# Sequence edits to a minibinder against a bacterial YlxP-like protein

Target, a bacterial YlxP-like protein: MVVGILTVKLGIPGARSLKEKRKVVRSVKDRVKAKFNASIAEVANHDLHQTATLGVSVVSADAPHADSQLQKILSLINETALVSHVSTELLNINER

Starting binder: SEVERERQGFIEAIAARVGSAWLEFQLRKAEASGDKEMLAKLADPEYTKAVYREKYLSVKNKLAERLAKLN

Co-folded model of the target and the binder:
């Protein structure tokens, strides 16, 4: 069993306030939640108007499926917002 | 802060999902293999609570460490 973790930094160059930033972040969260069985949250850079760091996670029976889901989620985010940094990680949950 | 609360909620949601999924995975494995000893253990709420907590805390601690680097 595997936990897949995607960390994504968004650029929001037109945002002039936290309110404008939150609108973009909410749109990304809503689109991901609507299409994928995944957890998503803003995990850093909350006080910056033009940058948001999102964490995304999936739980899967195997690593290839978890990675495939994260890549599809990244593609959806990339259609919705400007992506500047991407990190993926797989955590193996051992039987023992 | 609002970010710390949202980050903590994300970590706890993942940890809870892993704890539940791990127990479900163990049950299906024991059923498929006919492991009567494991099936009896999985029927014991004290055993399942301990296993859930172990996996929950393991994932929670790992994620907290990794996400702390994002500052």
């Amino acid at each position: 069993m595997v936990v897949g973790i995607l960390t994504v930094k968004l650029g929001i160059p037109g945002a002039r306030s936290l309110k404008e930033k939150r609108k973009v972040v909410r749109s990304v969260k809503d689109r991901v939640k609507a299409k994928f069985n995944a957890s998503i949250a803003e995990v850093a850079n909350h006080d910056l108007h033009q940058t948001a760091t999102l964490g995304v996670s999936v739980v899967s029976a195997d690593a290839p499926h978890a990675d495939s889901q994260l890549q599809k989620i990244l593609s959806l985010i990339n259609e919705t917002a400007l992506v500047s940094h991407v990190s993926t990680e797989l955590l193996n949950i051992n039987e023992r | 802060s609002e970010v710390e609360r949202e980050r903590q909620g994300f970590i706890e949601a993942i940890a809870a999902r892993v704890g539940s999924a791990w127990l479900e995975f163990q049950l299906r494995k024991a059923e498929a293999s006919g492991d009567k000893e494991m099936l009896a253990k999985l029927a014991d709420p004290e055993y399942t609570k301990a296993v859930y907590r172990e996996k929950y805390l393991s994932v929670k601690n790992k994620l907290a460490e990794r996400l702390a680097k994002l500052n």

All structures and outcomes are computed rather than measured, with each effect drawn from a comparison of predicted interfaces.

Round 1. The edit is R7N, in the binder's first helix, where R7 lies against target V43 and hydrogen-bonds to its backbone. This edit tends to worsen predicted binding, so the starting sequence remains the working design. The variant cannot be placed on the target with confidence. Asparagine is polar but much shorter than arginine, and probably cannot reach the same backbone.

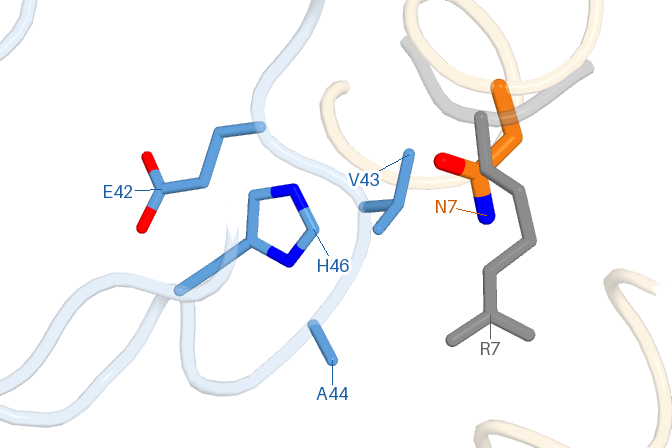
R7N beside target E42, V43, A44 and H46, with the old side chain in gray, the new one in orange and target residues in blue. Throughout, dashed lines are the polar contacts of just the one model drawn; the text goes by what most predictions agree on, which may be fewer bonds.

Round 2. V18R and N71Y are made together. Binder V18, in helix 1, rests on target I93, while the binder's terminal N71 only grazes target A44. When the pair is applied, contact with the target is expected to weaken, and neither edit is kept. No reliable pose emerges. A charged arginine may suit the nonpolar I93 poorly, although its effect cannot be separated from that of N71Y.

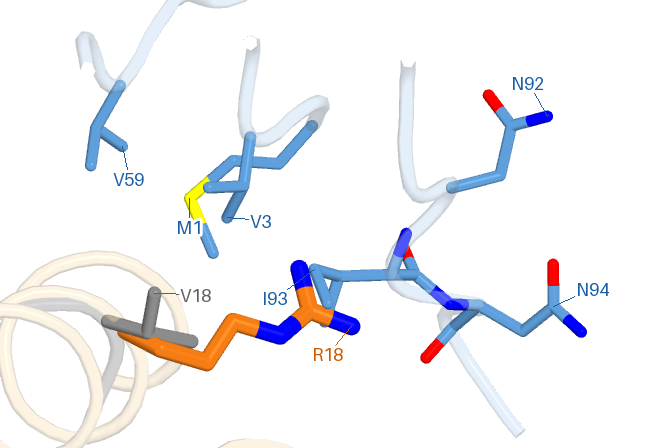
V18R, with the variant laid onto the earlier design's pose, near target M1, V3, V59 and I93.

Round 3. L63F changes a helix 3 leucine that contacts target I5. Carrying this edit, the binder is predicted to attach less firmly, and L63 stays. The position of the new ring is uncertain. Both side chains are hydrophobic, so the likelier difficulty is the bulk or flat shape of phenylalanine.

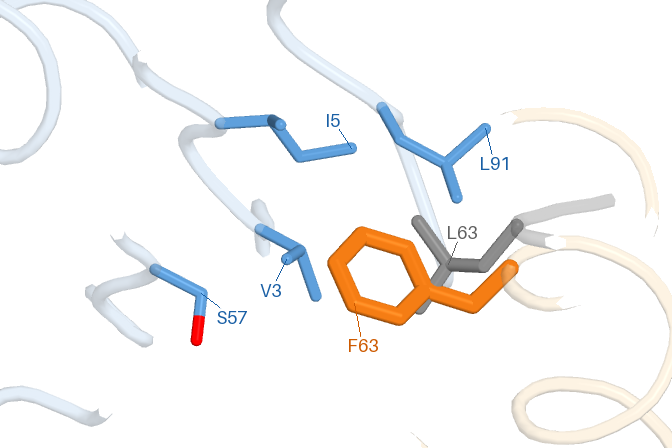
L63F with target V3, I5, S57 and L91.

Round 4. F10L and R17N both fall in helix 1. Binder F10 lies across the target's strands at S39, I40, A41, V43, G55, V56 and S57, while binder R17 touches target V59 and hydrogen-bonds to the backbone of target N37. The pair tends to worsen modelled binding and is set aside. There is no dependable complex to inspect. Leucine may cover less of the sheet and asparagine may fall short of N37, and either could account for the decline.

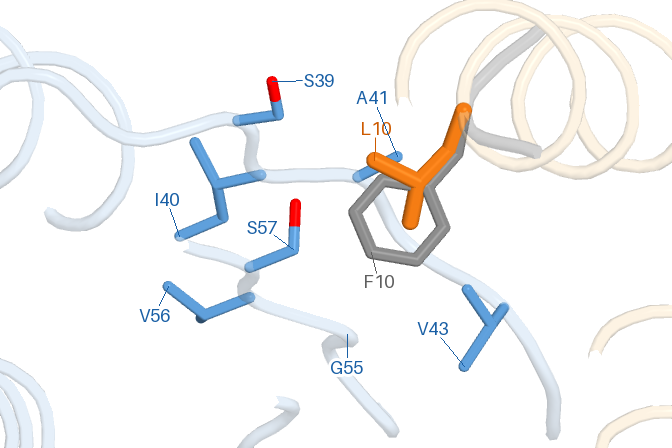
F10L over target S39, I40, A41, V43, G55, V56 and S57.

Round 5. F10L is now paired with I14Y. The two binder positions are a helical turn apart, with F10 on its broad patch of sheet and I14 against target S57. When both edits are applied, predicted contact weakens sharply, and the working design is unchanged. The variant finds no convincing placement. Tyrosine may be too large for the space over S57, compounding any loss at position 10, but it is not tested alone.

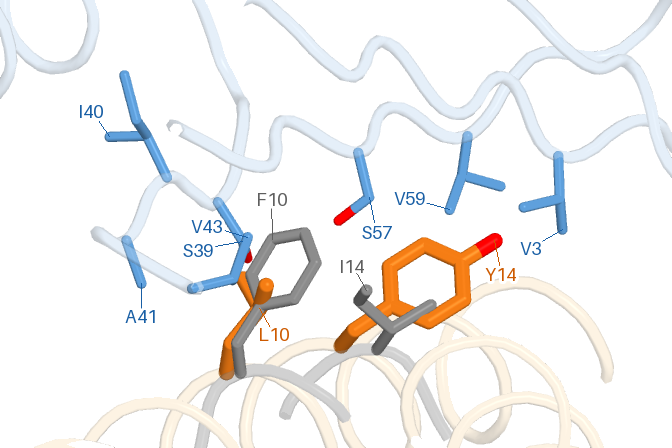
F10L and I14Y with target V3, S39, A41, V43, S57 and V59.

Round 6. K55H and L63V alter helix 3, where K55 hydrogen-bonds to the backbone of target N94 and L63 meets target I5. Carrying both, the binder is expected to attach about as firmly as before, and the edits are not adopted. H55 leans on N94 without the hydrogen bond, and V63 still reaches I5. Binder V59 gains contact with target I93, while binder W22 loses target I93, N94 and E95. A smaller aliphatic residue seems tolerable at position 63, though opposing effects could be cancelling.

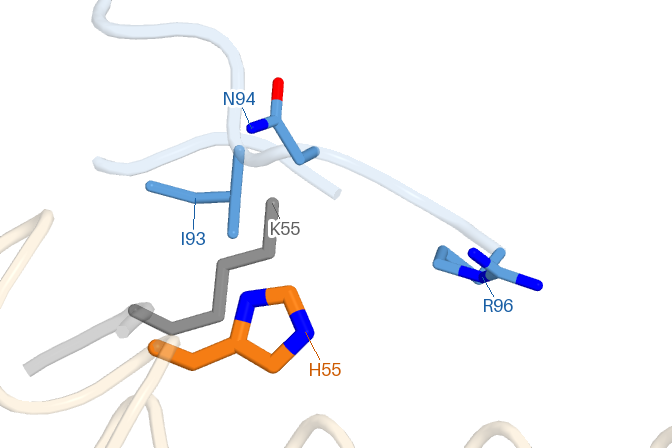
K55H with target I93, N94 and R96.

Round 7. R7F and F10R exchange two helix 1 residues, the arginine bonded to the backbone of target V43 and the phenylalanine spread over the target's sheet. The exchange tends to make computed binding far worse and is dropped. The new contacts cannot be assigned reliably. A phenylalanine side chain cannot donate the hydrogen bond, and arginine would bring a charge onto a largely nonpolar patch, so both edits plausibly contribute.

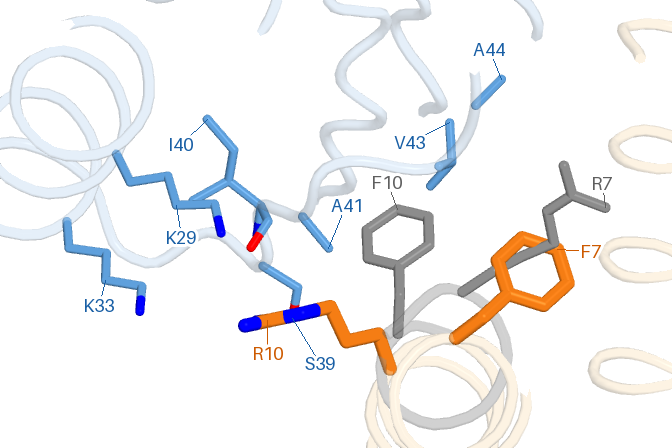
R7F and F10R, with the variant laid onto the earlier design's pose, near target K29, K33, S39, A41 and V43.

Round 8. K62H replaces a helix 3 lysine that only brushes target L91. When it is applied, contact with the target is predicted to strengthen, and K62H enters the working design. H62 sits against L91 and hydrogen-bonds to target E89. Elsewhere, binder V18 picks up target M1, and binder R66 gains a hydrogen bond to target S87. The imidazole probably suits this site because it offers both a flat surface for the leucine and a donor for the glutamate.

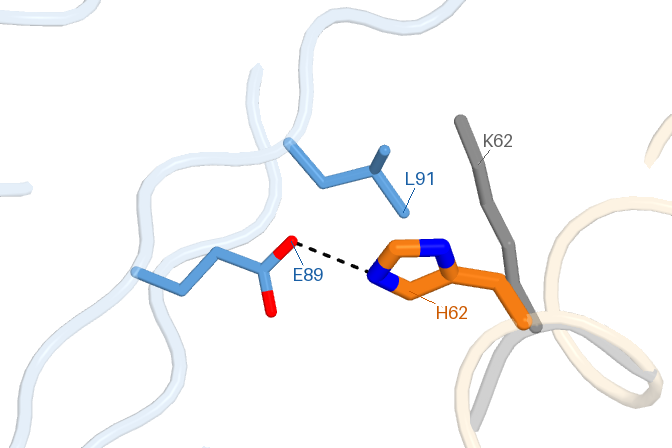
K62H with target E89 and L91.

Round 9. F10I is a single edit to the binder ring that covers the target strands around A41 and G55. Carrying it, the binder is predicted to attach far less firmly, so F10 is retained. No trustworthy pose is obtained. Hydrophobicity alone appears insufficient here, as a branched aliphatic side chain probably cannot match the ring's broad, flat contact. The variants containing F10L and F10R are consistent with this reading.

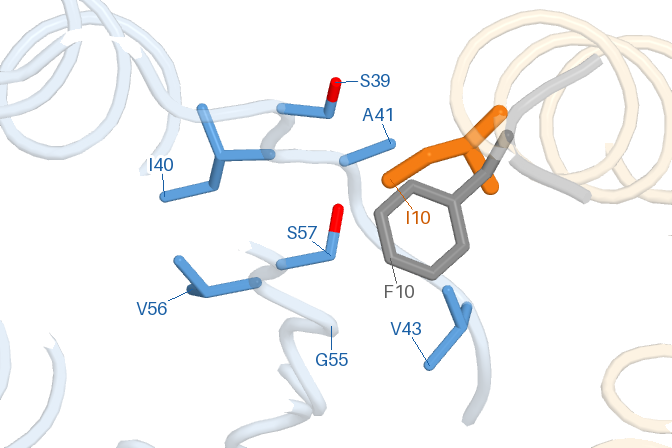
F10I over target S39, I40, A41, V43, G55, V56 and S57.

Round 10. W22Y in helix 1 is combined with S58Y in helix 3. Binder W22 contacts target M1, I93 and E95, whereas S58 has no consistent partner on the target. The combination tends to improve predicted binding greatly, and both edits are carried forward. Y22 keeps the tryptophan's partners and adds a hydrogen bond to the backbone of target R96, while Y58 settles on target L91 and I93. Binder V18 shifts from target M1 to target V3, binder V51 gains target R96, and binder F10 loses target S57. The new hydroxyl at position 22 and the added nonpolar coverage at position 58 may both help, but their shares are unknown.

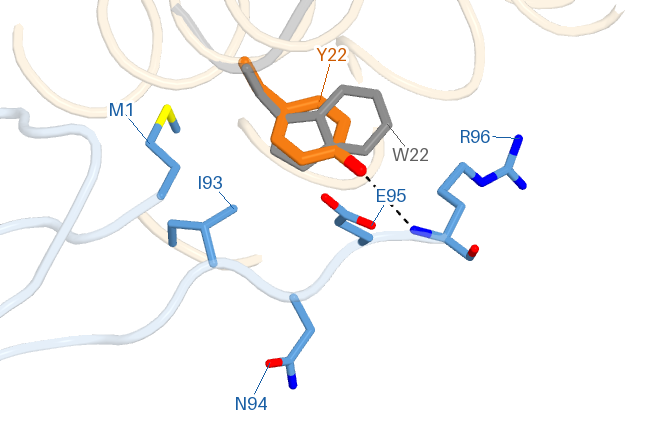
W22Y with target M1, I93, N94, E95 and R96.

Round 11. V3N and L70H lie near opposite ends of the binder's sequence. Binder V3 touches target H46, and L70, in the terminal loop, contacts target T7, V43 and A44. With these edits applied, modelled contact weakens, and neither is kept. N3 still meets H46, but H70 makes no lasting contact, and binder Y22 and V51 both lose their hold on target R96. The loss of leucine's nonpolar packing is a likely cause, although V3N may contribute.

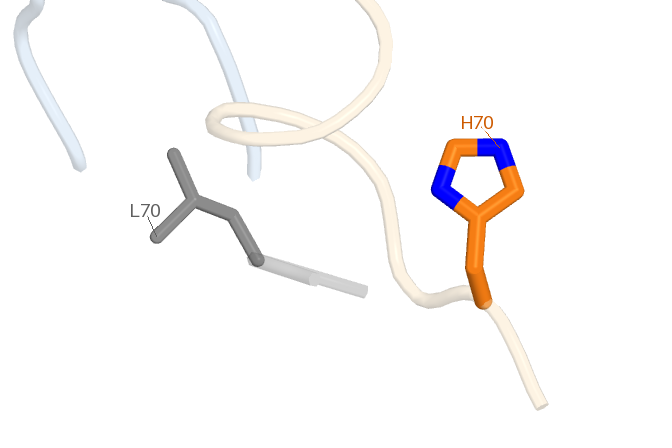
L70H, with the old binder laid onto the new pose.

Round 12. E2M in helix 1 accompanies L67K in helix 3. In the working design, E2 makes only marginal contact with target R22, as L67 does with target T7 and V43. Carrying both edits, the binder is expected to attach much less firmly, and they are discarded. The variant's placement is uncertain, and such light contacts do not explain so large a drop. Possibly it is costly to remove a negative charge near R22 or to add a positive one near V43.

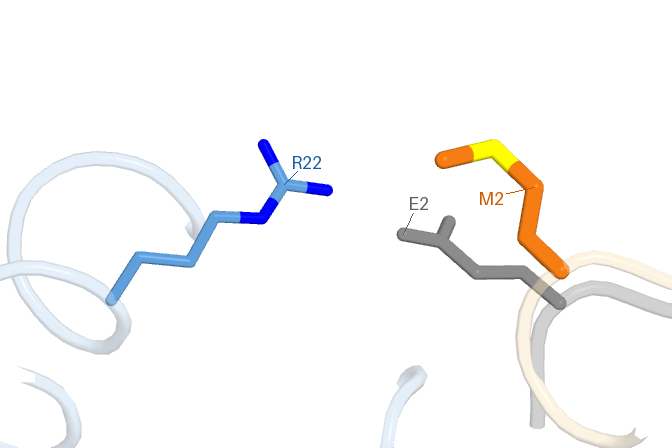
E2M with target R22.

Round 13. H62I replaces the binder histidine that lies against target E89 and L91 and hydrogen-bonds to the former. The edit tends to worsen predicted binding, so H62 stays. I62 keeps L91 but no longer engages E89. Binder F10 regains target S57, but binder V18 loses target V3, and binder Y22 loses target I93 and R96. Nonpolar contact alone at position 62 apparently does not make up for the bond to the glutamate.

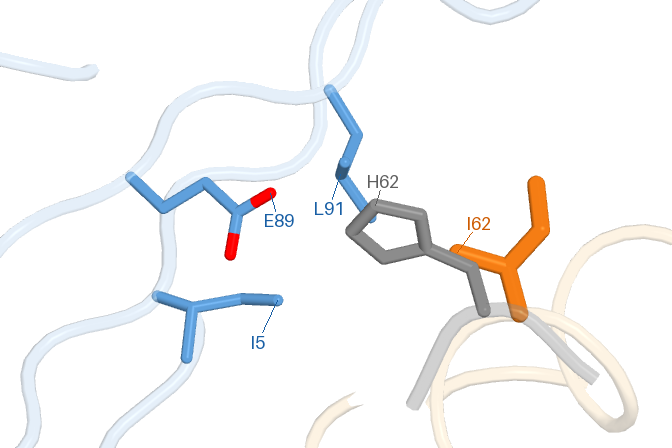
H62I with target I5, E89 and L91.

Round 14. H62N puts a small amide in place of the same ring beside target E89 and L91. When it is applied, contact is expected to weaken, and the working design keeps histidine. N62 touches L91 but, though polar, forms no bond to E89. Binder F10 again recovers target S57, while binder E6, V18 and V51 lose target H46, V3 and R96, respectively. Together with the lysine and isoleucine variants, this suggests that the ring's reach and geometry matter more than polarity as such.

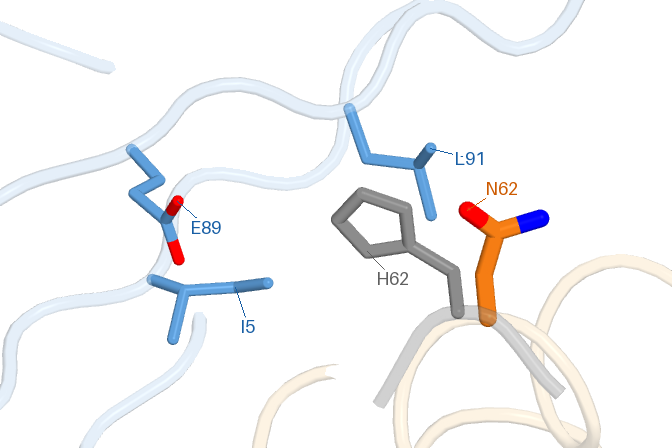
H62N with target I5, E89 and L91.

Round 15. R66H changes a helix 3 arginine that forms a salt bridge with target E89, hydrogen-bonds to target S87 and lies along target I5 and E89. Carrying this edit, the binder is predicted to hold less firmly, and R66 is retained. H66 makes only a hydrogen bond to E89, and binder V18 loses target V3. Being shorter and mostly uncharged, histidine probably cannot span the strands or pair with the carboxylate as arginine does.

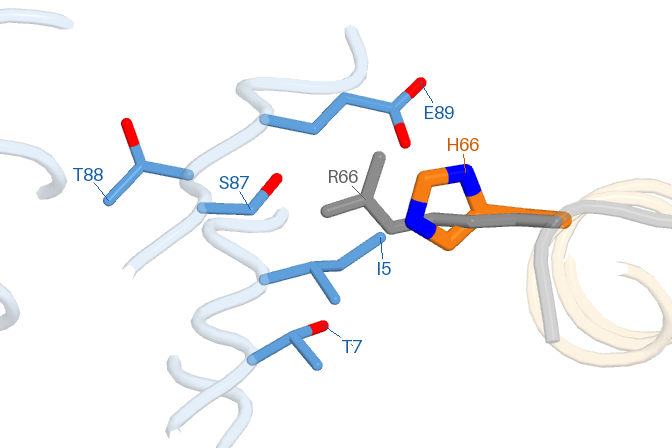
R66H with target I5, T7, S87, T88 and E89.

Round 16. I14V shortens a helix 1 side chain that now contacts target S39 and S57. The edit tends to improve computed binding and joins the working design. V14 touches only S57, and binder R17 loses its contact and backbone hydrogen bond with target N37. These losses do not explain the gain, though a smaller residue might let the helix seat more comfortably on the sheet.

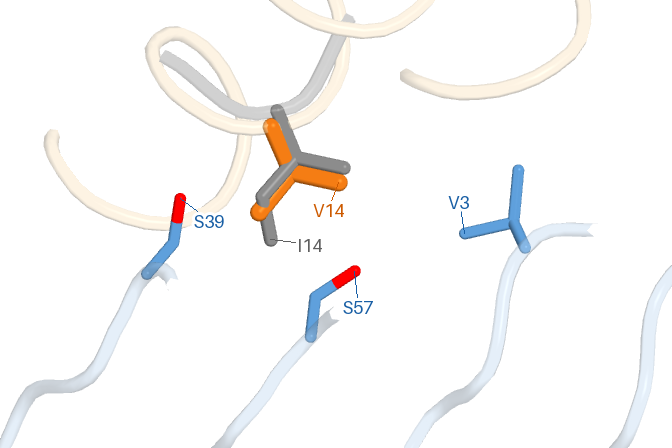
I14V with target V3, S39 and S57.

The best design of the series carries I14V, W22Y, S58Y and K62H. Its interface is modelled with confidence, and its predicted binding is far better than that of the start.

Final binder: SEVERERQGFIEAVAARVGSAYLEFQLRKAEASGDKEMLAKLADPEYTKAVYREKYLYVKNHLAERLAKLN

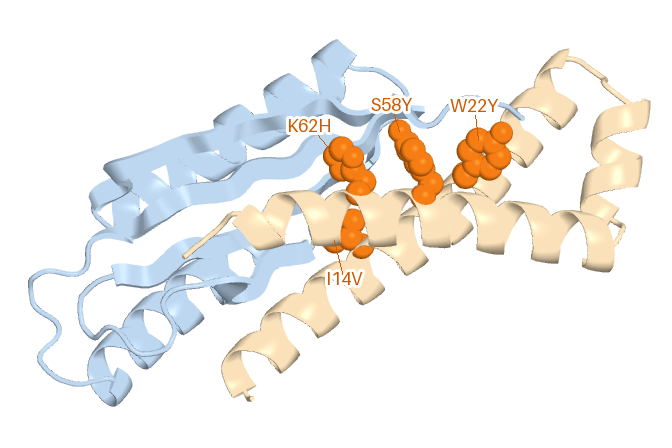
The whole final complex, with the target in pale blue, the binder in pale orange and the side chains that differ from the start as orange spheres.

The predictions favor a binder that covers the target's strands with nonpolar side chains from helices 1 and 3, with polar contacts around them. In helix 1, they favor phenylalanine at position 10, over target A41 and G55, and a long hydrogen-bond donor, arginine, at position 7 for the backbone of target V43. Compact valines suit positions 14 and 18. In helix 3, position 63 appears to want an aliphatic residue against target I5, while histidine at 62 and arginine at 66 together engage target E89. Tyrosines at 22 and 58 are favored as a pair, covering target M1, L91 and I93.

The single edits argue against shortening binder R7 or R66, replacing H62 with isoleucine or asparagine, enlarging L63 to phenylalanine and, above all, giving up the ring of F10. On the weaker evidence of paired edits, the predictions also disfavor a bulky residue at binder position 14 and charged or polar residues in place of V18, L67 and L70.